Side-chain swaps in a minibinder against a bacterial CHRD domain-containing protein

The target, a bacterial CHRD domain-containing protein (possibly just one domain of it): MKRSVKTCLFGLGATLALTFAPVPARAASKNFIALLNGGQETPPTTSDALGVGFFTFDTKTNQLCYRISFTSLQGGRPDTAAHIHGPAAPGVSAAILVTIPETGQAKNNCVTPDATTLKTLKKALLKGMTYANIHSANFPGGEIRGQILPMK

The starting 76-residue minibinder: MSRKQRKRKLKELIELLIKFVEDRDEVFDDINPEVYLKLAMEALDILKEYNSDGKDFYKEAREELEKAVDKYLEEN

This is the structural model for those sequences.
């Protein structure tokens, strides 16, 4: 069968393409949720806006993924910034750990924070000692906030 | 919060939580809807304890989410 010899030659070329080593991040991922409101901000805001954030953290790759959606901010104003902060208990203000650069409802991405940030972020995140928040022109210090809660 | 504001806020919250299940994207395309909705219900229970001024609201939100989850699972 003369076609079998040609297949063996292409097989050698395919083995070089096998150097890609995709890491199965899902097997090591932890899940988190935040429900954001004005009452959790420091100081609390009068905003009736609500947000929801879903987060995954891969303990092997240190990849953090986030998806944040929210209702109309007060006065229909756009968001001006969004962050993850920690370490903080409810009602406590903390430094920025992660900047969420996407505007509006486009807050859906993955990041791998640097080693210095990861020392604080990983411990705080797993203990529920981080929060996400969203800023607006009406509330430059933050309009809505939610503690990022580890599941299970 | 007024009764009218509470009803609107409840509707918006439930829609927001269900929309996470209905929207597919490149980052969370394979999320299990049942796992997500269970996580959302647990977060509402926790939030009741942290936000005493709103605990009747979050209790009601959990009850409405449970109904919406049952409907979603029945249709899918």
């Amino acid at each position: 069968m003369k076609r079998s010899v040609k297949t063996c030659l292409f097989g050698l070329g395919a083995t070089l393409a096998l150097t890609f080593a995709p890491v199965p991040a899902r097997a090591a991922s932890k899940n988190f949720i935040a429900l954001l409101n004005g009452g959790q901000e420091t100081p609390p805001t009068t905003s009736d806006a609500l947000g929801v954030g879903f987060f995954t953290f891969d303990t092997k790759t240190n990849q953090l993924c986030y998806r944040i959606s929210f209702t109309s901010l007060q006065g229909g104003r756009p968001d001006t910034a969004a962050h993850i902060h920690g370490p903080a208990a409810p009602g406590v203000s903390a430094a920025i750990l992660v900047t969420i650069p996407e505007t509006g409802q486009a807050k859906n991405n993955c990041v791998t924070p640097d080693a210095t940030t990861l020392k604080t972020l990983k411990k705080a995140l797993l203990k529920g000692m981080t929060y996400a928040n969203i800023h607006s022109a009406n509330f430059p210090g933050g309009e809505i906030r939610g503690q990022i809660l580890p599941m299970k | 919060m007024s009764r009218k504001q509470r009803k609107r806020k409840l509707k918006e919250l439930i829609e927001l939580l269900i929309k996470f299940v209905e929207d597919r994207d490149e980052v969370f395309d394979d999320i299990n809807p049942e796992v997500y909705l269970k996580l959302a219900m647990e977060a509402l229970d926790i939030l009741k304890e942290y936000n005493s001024d709103g605990k009747d609201f979050y209790k009601e939100a959990r009850e409405e989410l449970e109904k919406a989850v049952d409907k979603y699972l029945e249709e899918n």

The site was mostly a face of target strands, with nonpolar I33, L35, V52 and F54 alongside polar N37 and R67. The binder's first helix ran from target D48 and L50 across to target F54. The loop after it reached target R67 and N108, the second helix covered target I33, L35 and M151, and the third helix hydrogen-bonded to target N37.

All structures and outcomes here were computed predictions about the interface, not measurements. Each trial was compared with the best design up to that point, called the parent sequence. Residues belong to the binder unless marked as the target's.

1. The variant with Y to R at position 50 was a stronger predicted binder than the starting sequence. Y50, at the end of the second helix, had rested against target P90, whereas arginine only grazed it. Elsewhere, L39 picked up target N31. A flexible, charged side chain may have suited this edge of the site, but the local contacts did not explain the gain. R50 was kept.

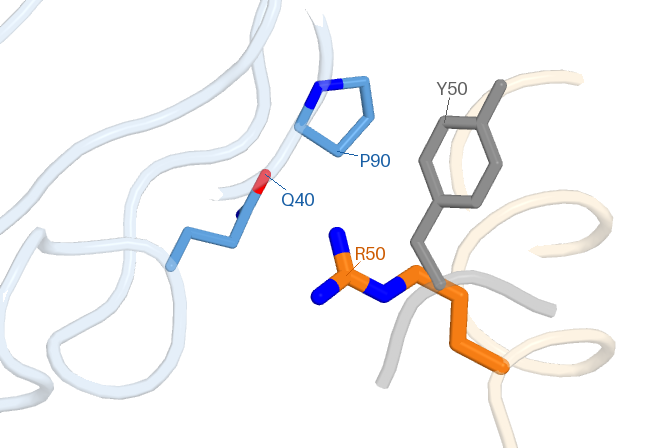
Y to R at position 50 near target Q40 and P90, with the old side chain gray, the new one orange and target residues blue. Here and below, any dashes link polar atoms that lie close in one sampled model; the description keeps to bonds found in a majority of the models.

2. For I to V at position 31, K to R at position 38 and A to S at position 61, predicted binding suffered badly. The variant could not be placed reliably on the target. In the parent sequence, loop residue I31 had leaned on target F54, K38 had skimmed target M151, and A61 had no lasting contact. Shortening I31 may have loosened the packing around that ring, though no swap was isolated. All were dropped.

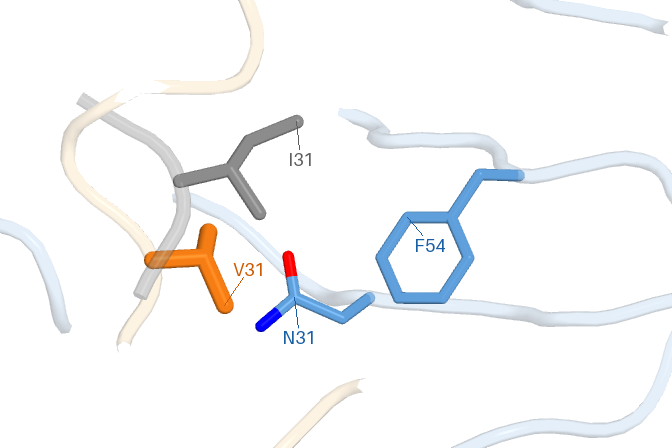
I to V at position 31, with target N31 and F54.

3. Carrying K to P at position 9, L to I at position 13 and R to M at position 50, the binder was predicted to bind far worse than the parent sequence. No dependable bound arrangement emerged. K9 and L13 had both met target L50 from the first helix, while R50 had only brushed target P90. Proline interrupts helical hydrogen bonding, making it a plausible but unproven culprit. The parent sequence stayed.

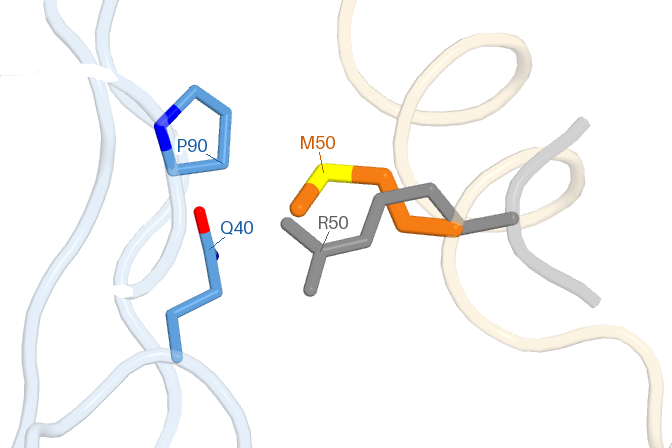
R to M at position 50, overlaid on the earlier pose beside target Q40 and P90.

4. Swapping N to Q at position 51 yielded a tighter predicted binder. N51, in the loop after the second helix, had made no steady contact, but glutamine formed a hydrogen bond to target N37. The extra methylene probably let the same amide chemistry reach a partner that asparagine could not. Q51 joined R50 in the parent sequence.

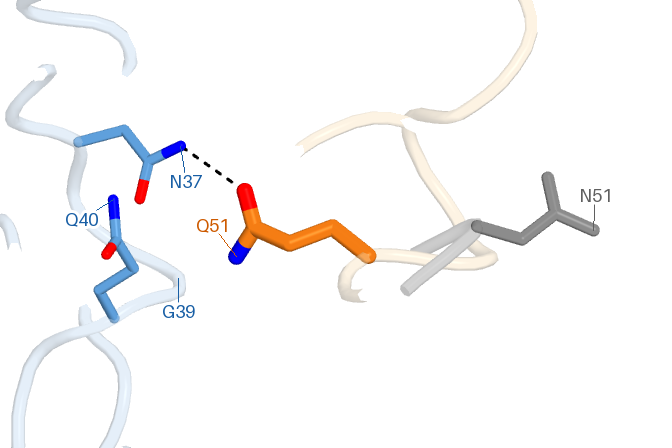
N to Q at position 51, with target N37, G39 and Q40.

5. With F to H at position 57, the modelled complex seemed far more loosely bound. F57 had packed from the third helix against target L50, and the histidine variant had no trustworthy placement. A smaller, more polar ring was probably a poor partner for leucine, and it may also have disturbed the binder's own packing. F57 was retained.

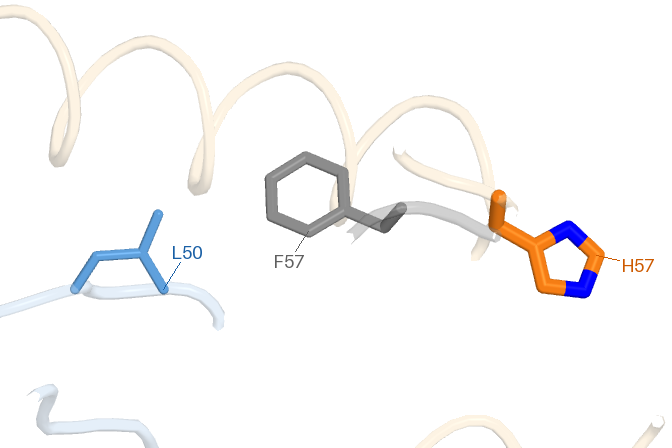
F to H at position 57, overlaid on the earlier pose beside target L50.

6. With F to L at position 20, D to S at position 23 and V to K at position 27, predicted binding came out much weaker than for the parent sequence. L20 kept the phenylalanine's contacts with target V52, F54 and R67, trading target G53 for S69. S23 added a hydrogen bond to target R67, and position 27 moved from target C65 to N109 and C110. The binder shifted, with V21 gaining target F54 as I31 lost it. Losing the broad ring at position 20 may have outweighed the new contacts, but the swaps were not separated. None was kept.

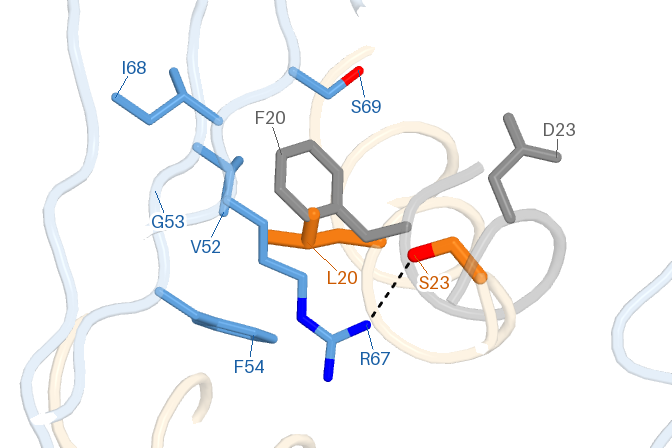
F to L at position 20 and D to S at position 23, with target V52, F54, R67 and S69.

7. The variant with Q to K at position 5 was about the same as the parent sequence in predicted binding. Q5 had no regular partner, whereas K5 lay against target D48 and formed a salt bridge with it. K9 also bridged to that aspartate, Y36 gained target I33, and L39 gained target F32. Exposed charge pairs often barely repay the cost of shedding water, which may explain the tie. The swap was not adopted here.

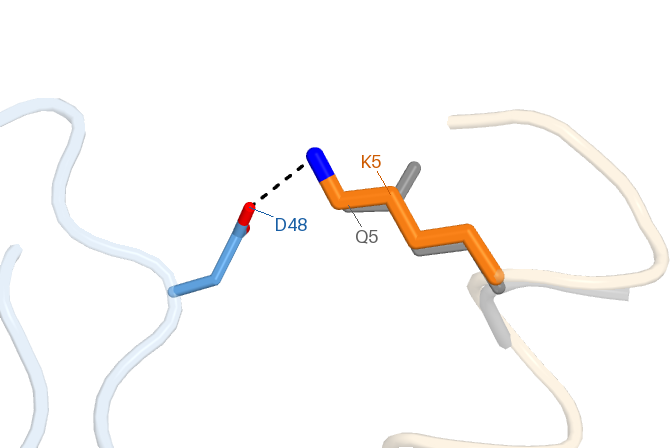
Q to K at position 5, with target D48.

8. As for R to L at position 8, predicted binding suffered. R8, in the first helix, had lightly touched target D48, and leucine made no steady contact. Even a loosely placed positive charge may have helped near that acid, while leucine offered a greasy surface with no target partner. R8 stayed.

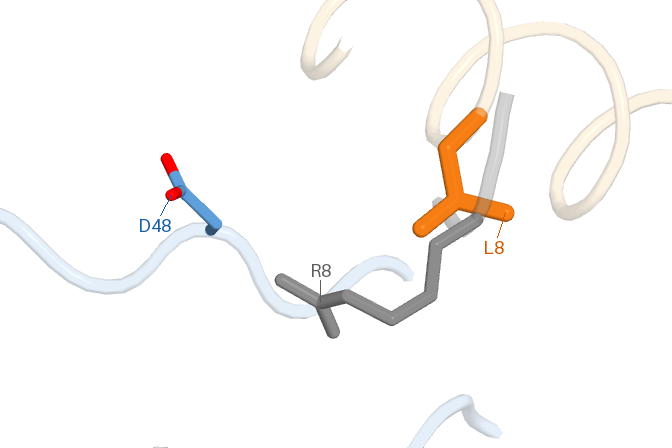
R to L at position 8, with target D48.

9. Carrying L to R at position 39, A to V at position 40 and Q to Y at position 51, the binder was expected to bind far worse than the parent sequence. L39 had nestled among target N31, I33, F54 and M151, of which arginine kept only the methionine. V40 pressed more closely on target I33, and Y51 exchanged the hydrogen bond to target N37 for packing on target Q40. The binder moved, and A43 lost target L35. Putting a charge into a largely nonpolar patch was one likely cost among several. The set was discarded.

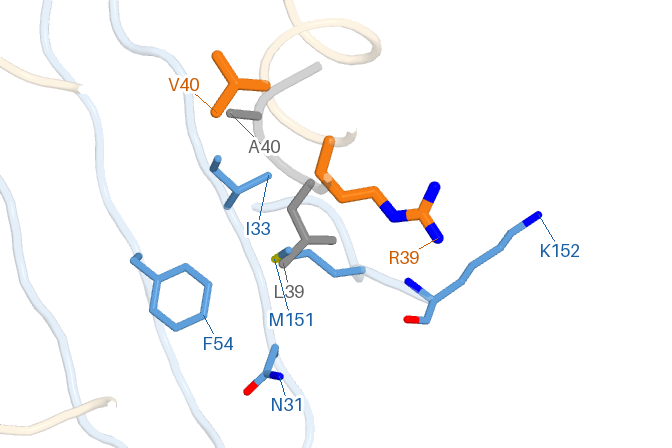
L to R at position 39 and A to V at position 40, with target N31, I33, F54 and M151.

10. Swapping E to L at position 42 yielded a much looser predicted binder. E42, in the second helix, had no steady target contact, and leucine merely grazed target P150. Farther away, K9 lost its packing on target D48. These small changes did not account for so large a drop. E42 was retained.

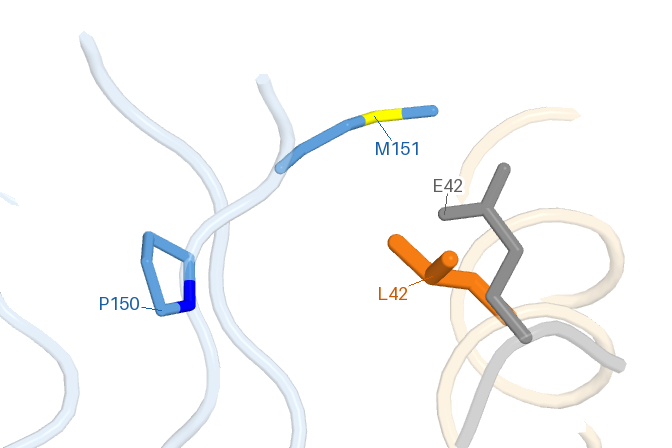
E to L at position 42, with target P150 and M151.

11. With L to T at position 16, the computed complex seemed much more loosely bound. L16 had reached from the first helix into a patch formed by target G51, V52, S69, F70 and T71. The variant found no convincing docked position. Threonine is shorter, polar and less comfortable in a helix, so it probably could not fill that space. L16 stayed.

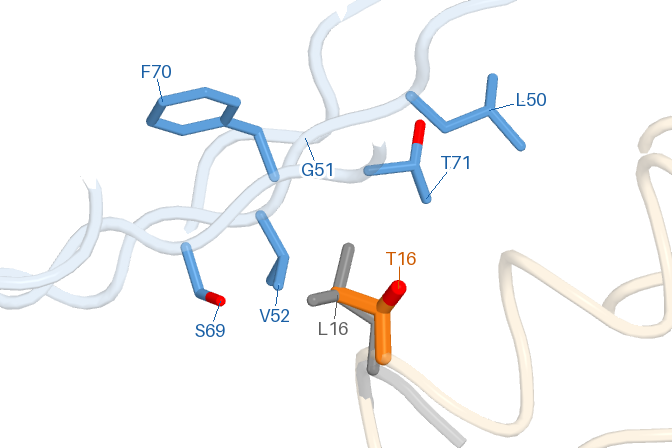
L to T at position 16, with target L50, G51, V52, S69, F70 and T71.

12. With Q to K at position 5, V to K at position 27 and F to W at position 28, predicted binding came out stronger than for the parent sequence. K5 and K9 again formed salt bridges with target D48. K27 gave up valine's contact with target C65, hydrogen-bonding instead to the backbone of target N108 and, through its own backbone, to target R26. W28 kept target F54, C65, Y66 and R67, traded target T56 for R26, and hydrogen-bonded to target N108, which a phenylalanine side chain cannot do. The backbone of F20 also bonded to target R67. Since K5 alone had been neutral, the loop swaps seemed the likelier source of the gain, although neither was tested alone. All three were carried forward.

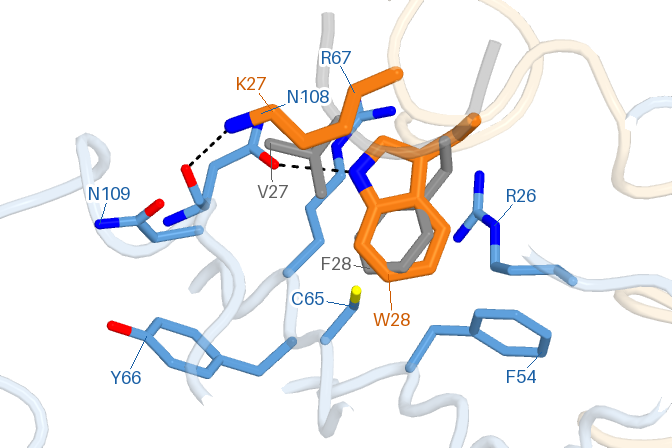
F to W at position 28 and V to K at position 27, with target R26, F54, C65, R67 and N108.

13. The variant with L to V at position 16, R to I at position 50 and Y to S at position 72 was a far weaker predicted binder than the new parent sequence. V16 held target V52 and S69 but lost target L50, G51, F70 and T71. The binder shifted, and the salt bridge from K9 to target D48 broke. I50 still met target P90, and position 72 had no steady contact either way. As with threonine, a short side chain at position 16 was the natural suspect, though here it had company. Nothing was kept.

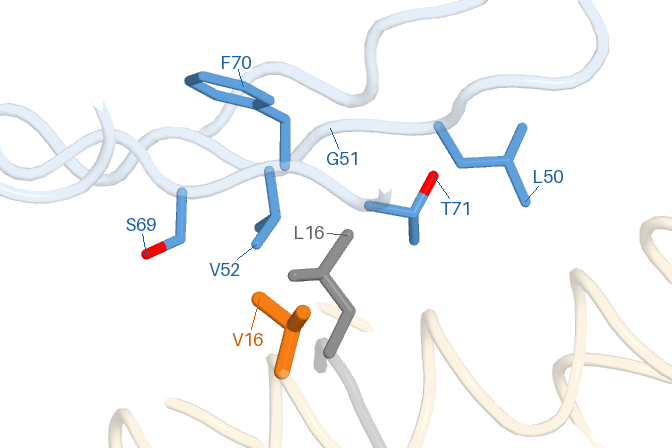
L to V at position 16, with target L50, G51, V52, S69, F70 and T71.

14. For K to N at position 5, L to F at position 16 and N to E at position 76, modelled binding suffered heavily. N5 lost the salt bridge to target D48, E76 lost a faint contact with target K2, and K9 came off target L50. F16 touched the same target residues as leucine had. The ring may have fitted that patch less well, but its effect could not be separated from the charge changes. The parent sequence stood.

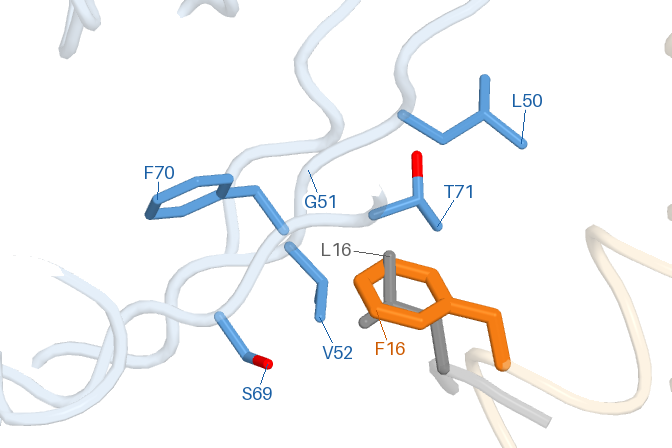
L to F at position 16, with target L50, G51, V52, S69, F70 and T71.

15. Carrying Y to K at position 36, the binder was predicted to bind far worse than the parent sequence. Y36 had lain against target F54 from the second helix, while lysine found no lasting partner. The binder repositioned, with D25 forming a salt bridge to target R67, W28 gaining target F55 and T56, and F20 losing its backbone bond to target R67. The new contacts apparently could not replace the aromatic packing. Y36 stayed.

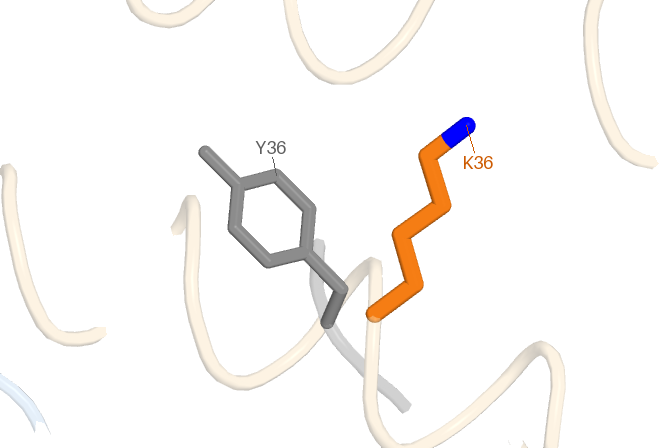
Y to K at position 36, with the old binder overlaid on the new pose and no target residue near enough to draw.

16. Swapping D to N at position 23, L to V at position 39 and A to T at position 40 yielded a far looser predicted binder. Its placement on the target was uncertain. D23 had only skimmed target R67, and A40 target I33 and L35, but L39 had spanned target N31, F32, I33, F54 and M151. Adjacent beta-branched residues may have strained the second helix while shortening its reach, though no single swap could be blamed. All were dropped.

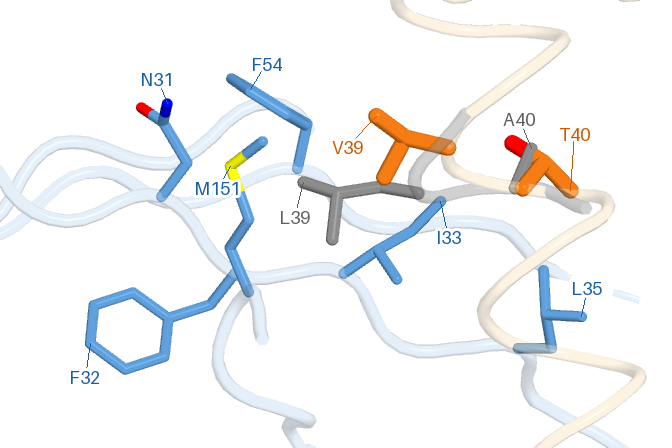
L to V at position 39 and A to T at position 40, overlaid on the earlier pose with target N31, I33, L35, F54 and M151.

17. With D to L at position 25, E to F at position 42 and Y to L at position 72, the modelled complex seemed far more loosely bound. No credible binding geometry was found. D25 had hydrogen-bonded to target N108, which a leucine side chain cannot do. E42 had brushed target K152, and Y72 had no steady partner. The result echoed the earlier nonpolar swap at position 42 without isolating it. The parent sequence was unchanged.

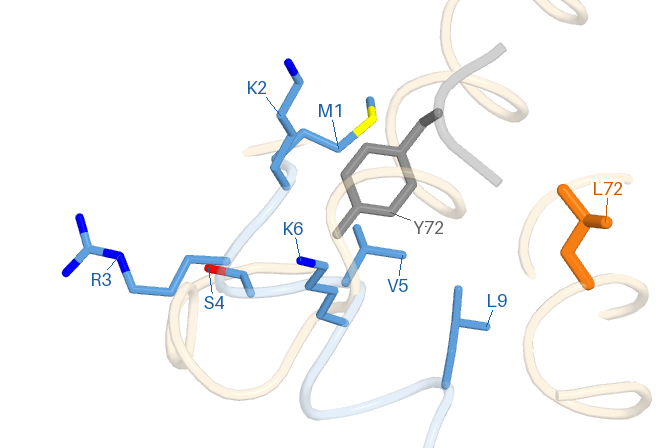
Y to L at position 72, overlaid on the earlier pose with target M1 through K6 and L9.

18. With Y to R at position 58, predicted binding came out much weaker than for the parent sequence. Y58 had hydrogen-bonded from the third helix to target N37, and the variant could not be positioned with confidence. Arginine can also donate hydrogen bonds, so the rigid ring probably mattered, either for aiming the hydroxyl or for supporting the fold. Y58 was retained.

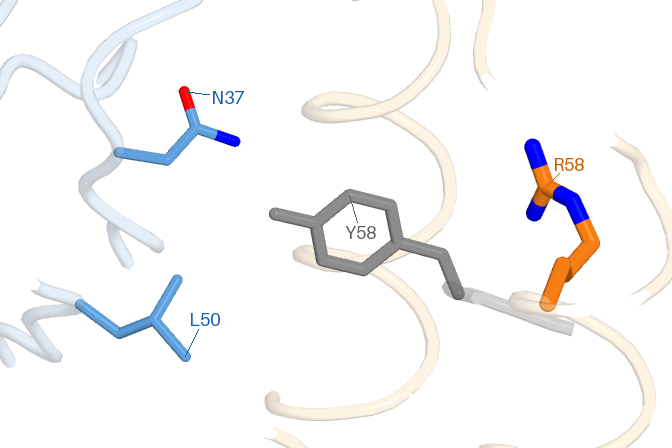
Y to R at position 58, overlaid on the earlier pose with target N37 and L50.

The best design overall came from trial 12 and differed from the start by K5, K27, W28, R50 and Q51. It was predicted to bind far better than the starting design, with a confidently modelled interface.

Its sequence: MSRKKRKRKLKELIELLIKFVEDRDEKWDDINPEVYLKLAMEALDILKERQSDGKDFYKEAREELEKAVDKYLEEN

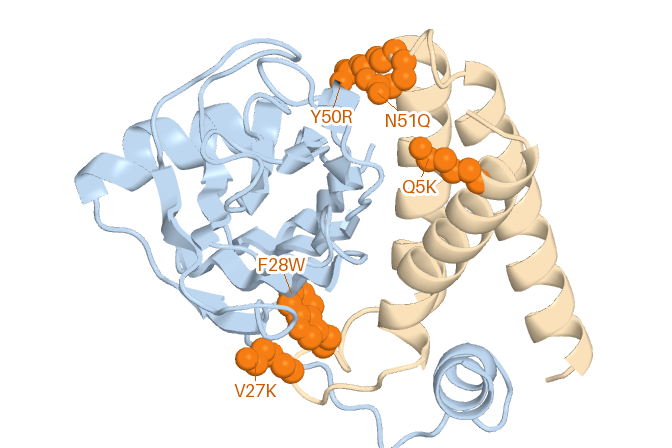
The whole final complex, with the target pale blue, the binder pale orange and side chains that differ from the start as orange spheres.

For this target, the predictions favored nonpolar packing across the strands. That meant leucine at position 16 against target V52 and its neighbors, and F20, W28, I31, Y36 and L39 around target F54. F57 met target L50, while A43, L44 and L47, which were never varied, covered target L35. Single swaps supported L16, Y36 and F57 most directly.

Around that core, they favored polar groups with enough reach: Q51 and Y58 for target N37, arginine at position 50, and K27 together with W28 for target R26 and N108. Positive residues suited the region near target D48, although an extra salt bridge there brought no gain by itself.

The predictions argued against shrinking L16, putting polar or charged replacements at positions 36, 57 and 58, and making R8 or E42 nonpolar, even though those two hardly touched the target. Proline in the first helix, a ring at position 16, and a charged or shorter residue at position 39 also looked worth avoiding, but that evidence came only from combined swaps.